User: What chemical problem does this site pose for a binder?

Model: The target, NADH-quinone oxidoreductase subunit C from Chloroflexota, presents aromatic rings and methionines right beside charged side chains. A binder has to cover the greasy patches without leaving those charges buried and unpaired. All structures here are computed, and every verdict on binding comes from a prediction of interface quality, not a measurement.

User: The target sequence is: MSDLKVVPDPKKILIEQFGDKIQIQEFRGELTVVVDADDLLAVAQYCRDFPELDYNYLSDITAVDYYPQEPRFSVNIQLYSLRKGRRLRLRVMWSDGDPDLPSMTALWPSANWFEREVYDMFGIPFDGHPDLRRIMMPEDWDGHPLRKDYPLGYETVQFSFNYDEINQHKPYAKK

The starting design, a 63-residue minibinder, is: SEELDELYERMMERIIRYLGRQIFLAANEGDDERADEALEERMAAKRALSPHRRRHRERLAAQ

In silico complex, binder last:
């Protein structure tokens, strides 16, 4: 009896639908889809709504700060399909001065809280979020505490003594 | 010591993941108060963990 079915592969589905708008990354069974901000909402909605994908739960939104590299941030949207037993990460790069990222709050209710966290800690804004306010910092607080240019260890002494010999202009890259 | 630092980081990461699950569940149930409380606790845990990770990496780099 021949096998008449091929188990649907999420990356094949996504490549077929989006082509060059996405880049696939896999590591240890974790599927990551890298996408530009302009295409993020369309890709996210397809992941939620297409029956063979059915990523109906958003379990986290996190950010990684690559300072001093550019693009400086990745924003990582962690999706899960309970019915399919699969995980998917959407990744979008962002830097200060870029347009606001689209909010995922229209697609998954938990995005409200995770986007507020990312905004408060990194200053990454989300267009369309209903109430993007700072939660842990005082309302008038300047700065975002998880940004790497607010470093505890980056400026500790031992390997930076040679900088005292240079007539000091602070590097603008720390902005 | 190094072993205690690594244990602390793993414990805090587990707490952060647990609180993320509580946010997810509360949000999907429409329980905004529980989601807010879990988010506040999670952000506090992340703030405590971030400088601890940097100090730990500094000690390893100095060895």
């Amino acid at each position: 009896m021949s096998d008449l079915k091929v188990v649907p592969d999420p990356k094949k589905i996504l490549i077929e639908q989006f082509g060059d708008k996405i880049q696939i990354q896999e590591f240890r069974g974790e599927l990551t889809v890298v996408v530009d901000a302009d295409d993020l909402l369309a890709v996210a909605q397809y992941c939620r709504d297409f029956p063979e994908l059915d990523y109906n739960y958003l379990s986290d939104i996190t950010a990684v700060d690559y300072y001093p590299q550019e693009p400086r941030f990745s924003v990582n949207i962690q999706l899960y399909s309970l019915r399919k037993g699969r995980r998917l990460r959407l990744r979008v790069m962002w830097s200060d001065g870029d347009p606001d990222l689209p909010s995922m709050t229209a697609l998954w209710p938990s995005a409200n809280w995770f986007e507020r966290e990312v905004y408060d800690m990194f200053g990454i804004p989300f267009d369309g979020h209903p109430d993007l306010r700072r939660i842990m910092m005082p309302e008038d607080w300047d700065g975002h505490p998880l940004r790497k240019d607010y470093p505890l260890g980056y400026e500790t002494v031992q390997f930076s003594f040679n900088y005292d010999e240079i007539n000091q202009h602070k590097p603008y890259a720390k902005k | 010591s190094e072993e205690l630092d690594e244990l602390y980081e793993r414990m805090m990461e587990r707490i952060i993941r647990y609180l993320g699950r509580q946010i997810f569940l509360a949000a999907n149930e429409g329980d905004d108060e529980r989601a807010d409380e879990a988010l506040e606790e999670r952000m506090a845990a992340k703030r405590a963990l971030s400088p601890h990770r940097r100090r730990h990496r500094e000690r390893l780099a100095a060895q």

Taking it as the first reference, what does the binder substitution pair F24Y/E58Q do?

Model: F24, in helix 1, rests on target Y57 and L58, while E58, in helix 2, grazes target L152. The variant ranks about level, so the reference stays. The pose shifts, Y24 trades L58 for target S59, and Q58 has no steady partner. Binder A27 gains target P109, but binder R54 loses its hydrogen bond to the target's Y150 backbone. Gains and losses may cancel.

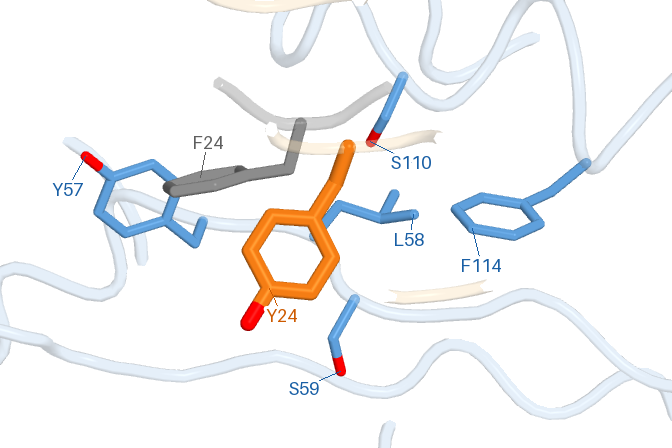
F24Y beside target Y57, L58, S59, S110 and F114, with the old side chain gray, the new one orange and the target blue. Throughout, dashed lines are the polar contacts of just the one model drawn; only those that persist from model to model count as bonds in the text.

User: What about A44Q/R47Y?

Model: Both are in helix 2, where A44 skims target M136 and R47 lies against target M121. This variant ranks better and becomes the reference. In a shifted pose, Q44 packs on M136, Y47 on target P145, and binder H52 on target Y150, although R54's hydrogen bond is lost. A ring plausibly suits this nonpolar patch better than arginine's charge, but either substitution could be responsible.

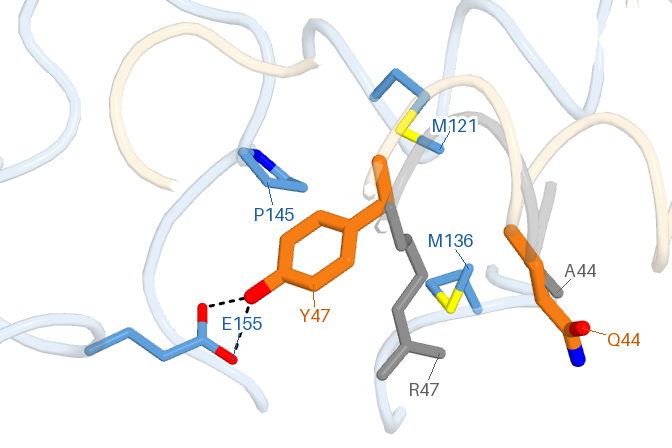
R47Y and A44Q with target M121, M136, P145 and E155, the old binder overlaid on the new pose.

User: How does H52F/L60Y fare?

Model: In helix 2, H52 touches target Y150 and L60 has no steady contact. The pair is predicted to weaken binding and is dropped. Neither new ring finds a lasting partner as the pose moves. Losing the Y150 contact may outweigh the packing gained elsewhere, on target S110 and M121.

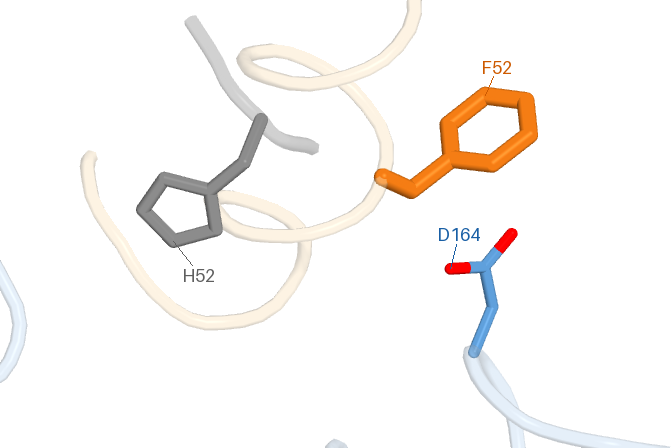
H52F near target D164, the old binder overlaid on the new pose.

User: And A27L/R55Y?

Model: A27, in helix 1, nestles against target S110 and W113; R55, in helix 2, meets target L152. The variant is far less likely to bind, by the model, and is discarded. No reliable pose emerges. Leucine may be hard to accommodate where a methyl group fits, but R55Y could also be at fault.

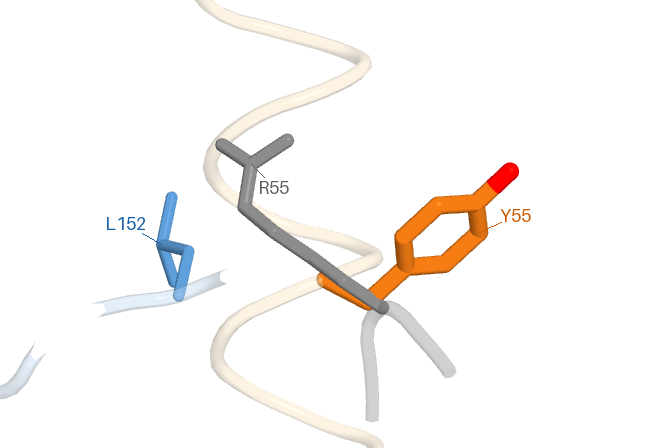
R55Y near target L152, the variant overlaid on the earlier design's pose.

User: What happens with N28L/L60Y?

Model: N28, in helix 1, leans on target Y57, while L60 is free of the target. The variant ranks far worse, leaving the reference in place. The pose shifts, and neither new residue holds a contact. Asparagine may suit the edge of Y57 better, though L60Y appears in both this setback and the H52F one.

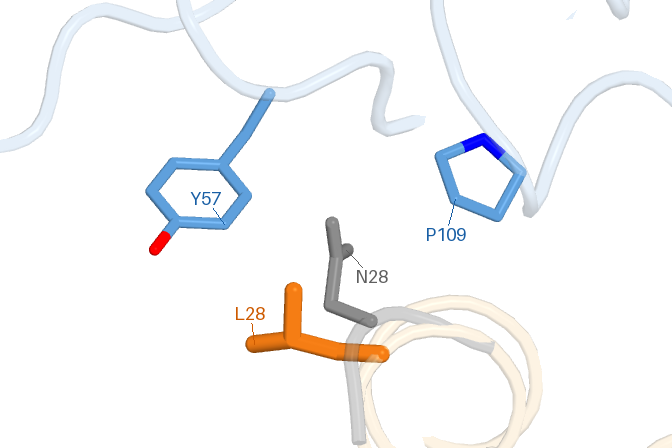
N28L with target Y57 and P109.

User: What does F24M/E40L do?

Model: In this reference, F24 covers target Y57, L58 and S59, and E40, in helix 2, has no stable partner. The pair is predicted to strengthen binding and gives the new reference. M24 keeps all three contacts and adds target S110, while L40 packs on target M136. Flexible methionine may follow this surface better than a rigid ring, and leucine replaces a charge beside a greasy residue. Their contributions cannot be separated.

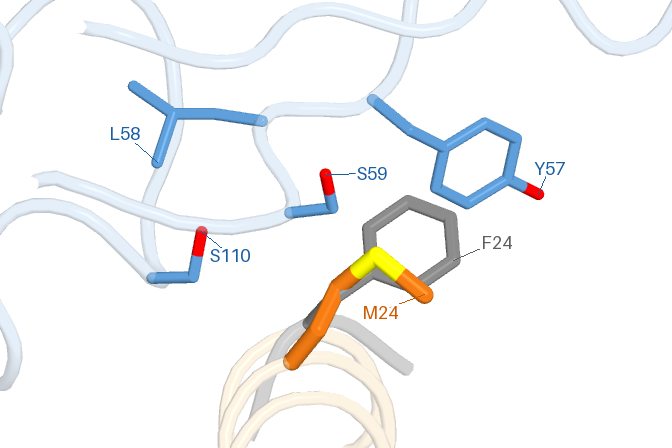
F24M with target Y57, L58, S59 and S110.

User: How about A35Q/L40Q?

Model: A35, in helix 2, sits against target W113, and L40 against target M136. These substitutions are predicted to be very harmful and are not kept. The model cannot place the binder with confidence. Both put polar amides at nonpolar contacts, and glutamine at 35 may also crowd the tryptophan.

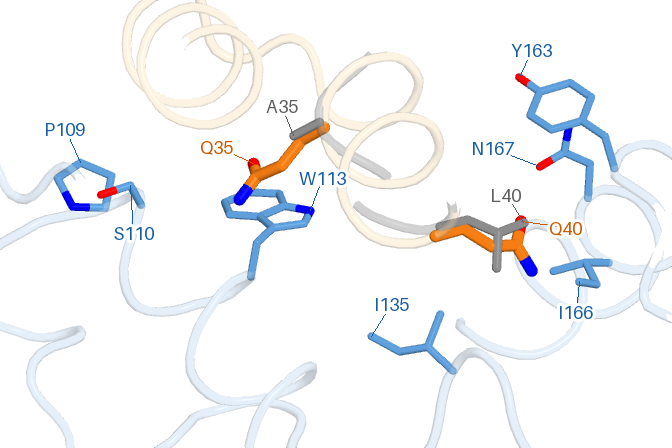
L40Q and A35Q amid target P109, S110, W113, I135, Y163, I166 and N167, the variant overlaid on the earlier design's pose.

User: And R34G/R53K?

Model: Neither of these helix 2 arginines touches the target steadily. The pair is predicted to be harmless, and the reference is unchanged. The replacements also stay off the interface, which probably explains the tolerance, even though glycine generally destabilizes helices.

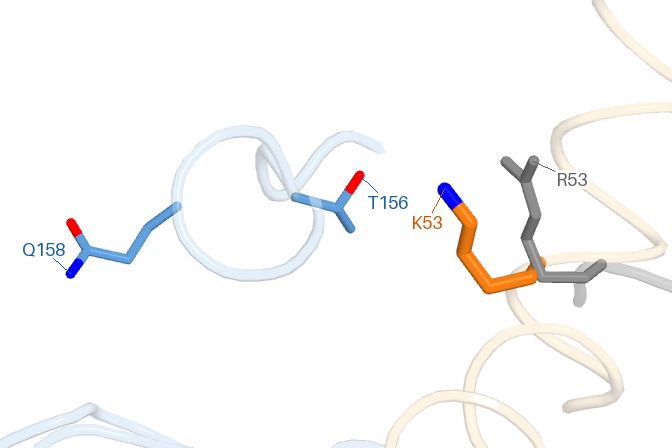
R53K near target T156 and Q158.

User: What comes of M24L/A27T?

Model: M24 spans target Y57, L58, S59 and S110, and A27 contacts target P109, S110 and W113. The result ranks far worse and is set aside. The pose moves, with L24 giving up L58 and S110 for target F114, while T27 retains alanine's partners. Branched side chains may fit awkwardly here, though neither is tested alone.

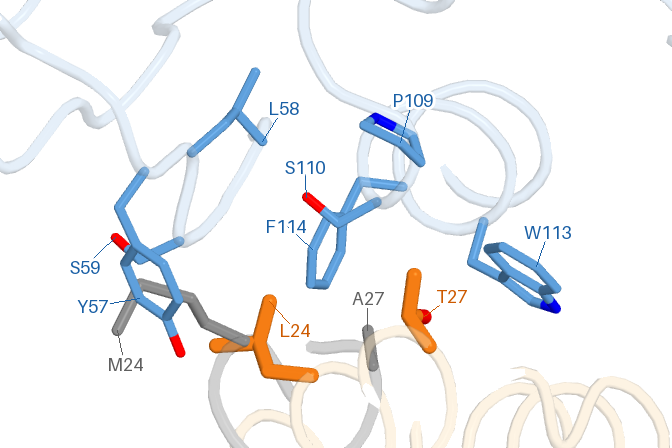
M24L and A27T with target Y57, L58, S59, P109, S110, W113 and F114.

User: What about E37Q/L40V?

Model: E37, in helix 2, brushes target Y163, and L40 packs on target M136. The ranking hardly moves, so the reference holds. Q37 has no steady contact, and V40 only grazes target I135. Leucine's contact with M136 therefore seems dispensable.

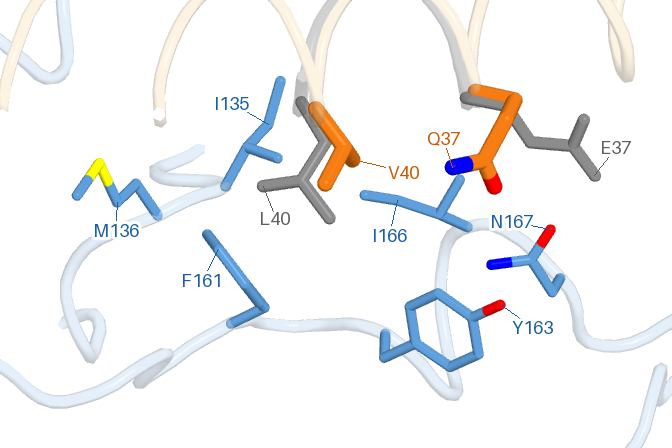
L40V and E37Q with target I135, M136, F161, Y163, I166 and N167.

User: How does A27S/Q44L do?

Model: A27 lies against target P109, S110 and W113, while Q44 now only skims target M136. By the model, this variant is less likely to bind, and it is dropped. S27 adds a hydrogen bond to the S110 backbone, and L44 still just skims M136. The pose shifts, separating binder L40 from M136 and binder H52 from target L152. The new bond may not repay the cost of burying a hydroxyl and disturbing the packing.

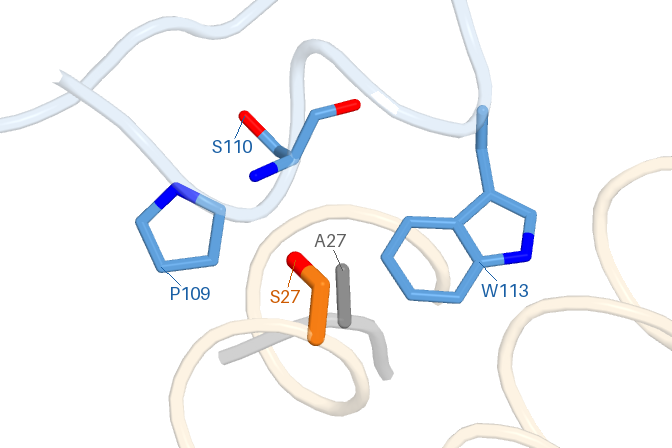
A27S with target P109, S110 and W113.

User: And M24N/A27M?

Model: M24 covers target Y57, L58, S59 and S110, with A27 on target P109, S110 and W113. The variant ranks worse and is not carried forward. N24 hydrogen-bonds to S110 and the L58 backbone but packs only on Y57; M27 keeps alanine's partners. Polar bonds may be poor compensation for methionine's coverage. Since this variant suffers less than the one with threonine at 27, size at that position is probably not the whole story.

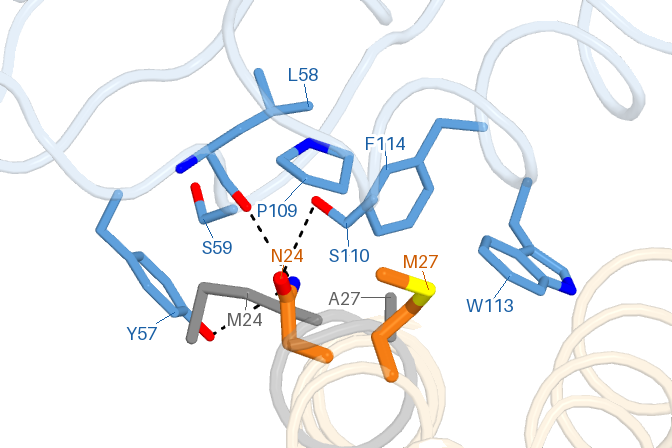
M24N and A27M with target Y57, L58, S59, P109, S110, W113 and F114.

User: What does A35R/Q44Y do?

Model: A35 rests on target W113, and Q44 lightly touches target M136. The pair is predicted to weaken binding greatly, so the reference stays. R35 still meets W113, while in a shifted pose Y44 reaches target F159 and binder Y47 gains target Y154 and E155. However, binder D32 and D36 lose their hold on W113, and A27 leaves target P109. As with glutamine, a longer side chain at 35 may disrupt the fit around the tryptophan.

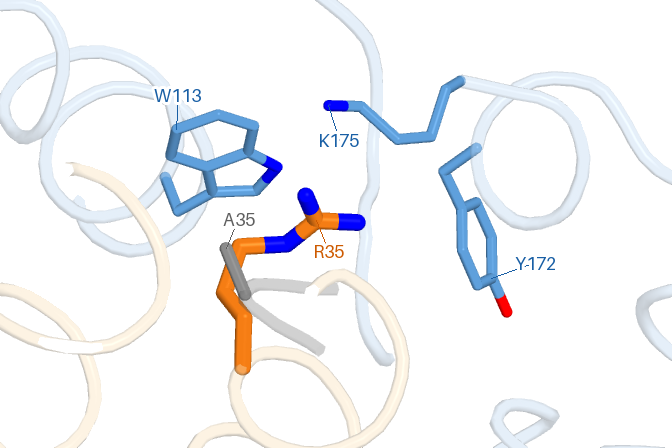
A35R with target W113, Y172 and K175.

User: How about E6D/P51V?

Model: Neither E6, in helix 1, nor P51, in helix 2, has a steady target contact. The pair is predicted to be helpful, and this variant becomes the reference. D6 remains unengaged, but V51 packs on target L152. As the pose adjusts, binder R54 replaces H52 on L152 and regains its hydrogen bond to the target's Y150 backbone. P51V is the likelier cause, since it adds a nonpolar contact and removes a proline that can kink a helix, but it is not isolated.

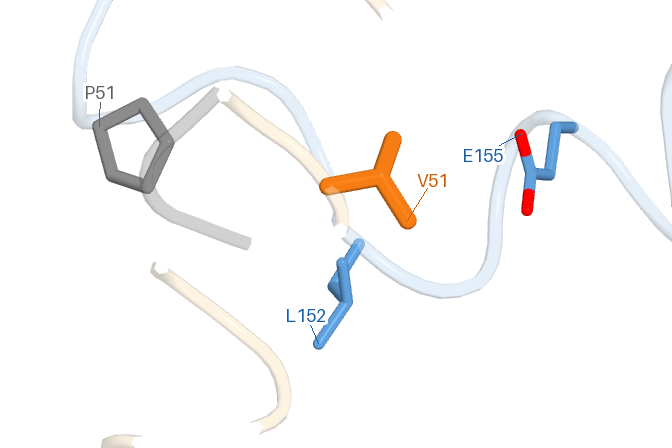
P51V with target L152 and E155, the old binder overlaid on the new pose.

User: What happens with I23V/E58A?

Model: I23, in helix 1, packs on target W113 and F114, and E58 grazes target L152. Predicted binding is about the same, and the reference is retained. V23 reaches both rings, A58 has no stable contact, and binder Y47 picks up target F159. Valine apparently supplies enough nonpolar surface.

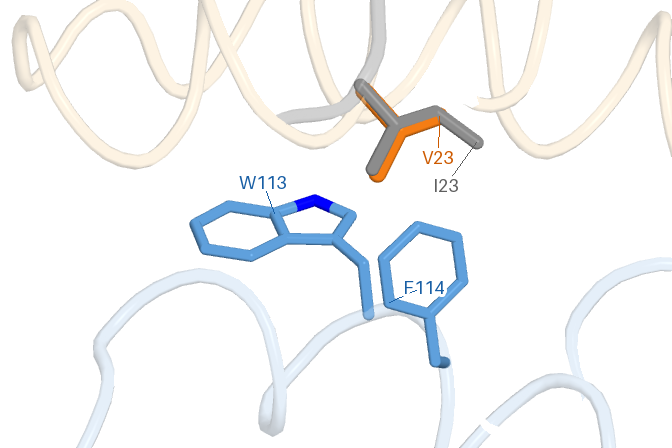
I23V with target W113 and F114, the old binder overlaid on the new pose.

User: And A27P/Y47N?

Model: A27 touches target S110 and W113, while Y47 packs on target M136 and P145 and hydrogen-bonds to target E155. This variant ranks far worse and is discarded. P27 keeps only W113, and N47 merely brushes P145 and target L146. The pose shifts, bringing binder V51 to E155 and taking M24 off S110. Proline probably distorts helix 1, and asparagine offers little nonpolar surface; either could account for the fall.

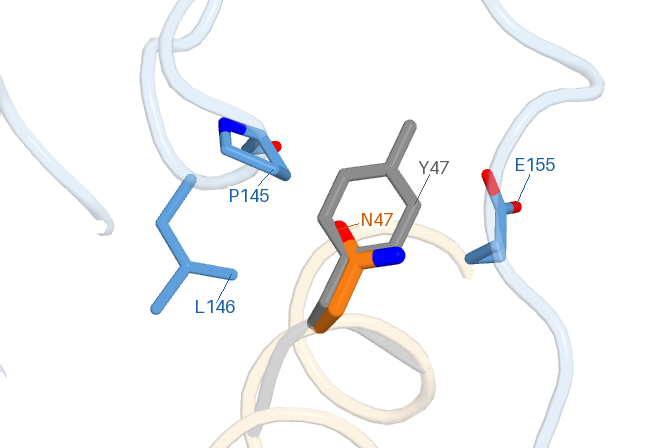
Y47N with target P145, L146 and E155, the old binder overlaid on the new pose.

User: How does R42K/E58Q fare?

Model: R42, in helix 2, forms salt bridges with target D60 and E117 and packs on target F114; E58 skims target L152. The ranking is essentially unchanged, as is the reference. K42 preserves both bridges and packs on E117 instead, while binder K46 stops packing there. Q58 still skims L152. Positive charge at 42 seems to matter more than arginine's shape.

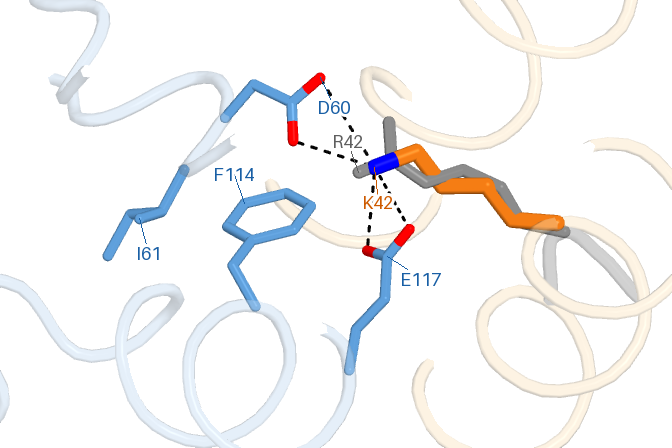
R42K with target D60, I61, F114 and E117.

User: What about D36A/Y47L?

Model: D36, in helix 2, hydrogen-bonds to target W113 and forms a salt bridge with target R116. Y47 contacts target M136, P145 and E155. The pair is predicted to be harmless, without displacing the reference. A36 packs on W113 and target Y172, L47 keeps only P145, and binder A27 loses W113. The polar bonds appear dispensable, perhaps because nonpolar packing compensates.

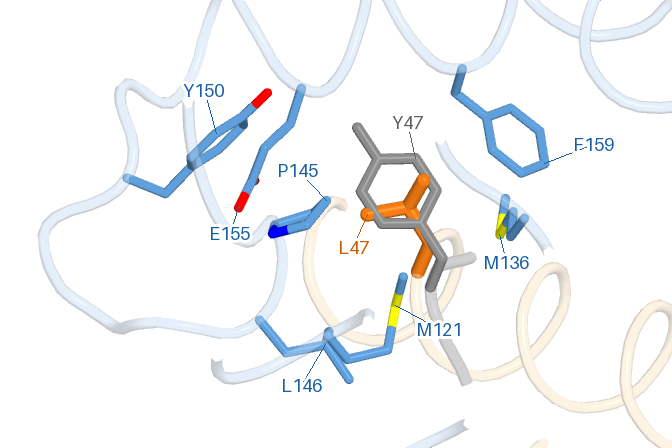
Y47L with target M121, M136, P145, L146, Y150, E155 and F159.

User: Which design is best overall?

Model: The one carrying A44Q/R47Y, F24M/E40L and E6D/P51V. It ranks far better than the start and has a confidently predicted interface.

Its sequence is: SEELDDLYERMMERIIRYLGRQIMLAANEGDDERADEALLERMQAKYALSVHRRRHRERLAAQ

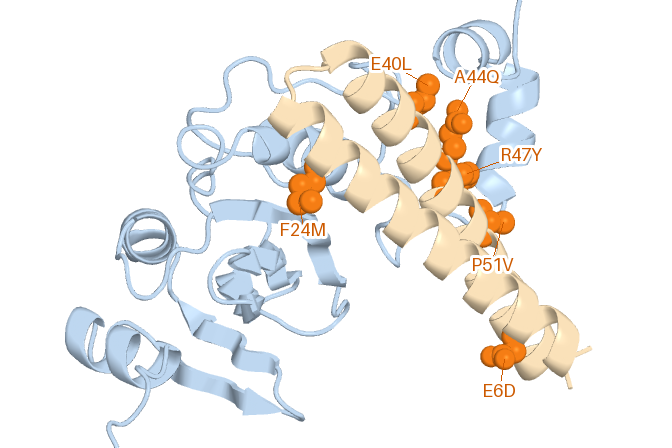
The whole final complex, with the target pale blue, the binder pale orange and side chains that differ from the start as orange spheres.

User: So what does this target want from a binder?

Model: The predictions favor close nonpolar packing around target W113: isoleucine or valine at binder position 23, alanine at 27 and 35, and leucine at 39. They favor methionine at 24, across target Y57 to S59, with binder N28 alongside. Binder residue 42, as arginine or lysine, pairs with target D60 and E117, supported by binder K46.

Further along, binder M43 covers target M121, I135 and M136, though it goes untested, like positions 39 and 46. The favored designs have leucine or valine at 40, tyrosine or leucine at 47 against target P145, and valine at 51 against target L152, with binder R54 reaching the target's Y150 backbone.

Because substitutions come in pairs, individual blame is uncertain. Still, the predictions argue against replacing alanine at 27 or 35, putting proline in these helices, or giving up nonpolar coverage at 24 and 47 for small polar side chains.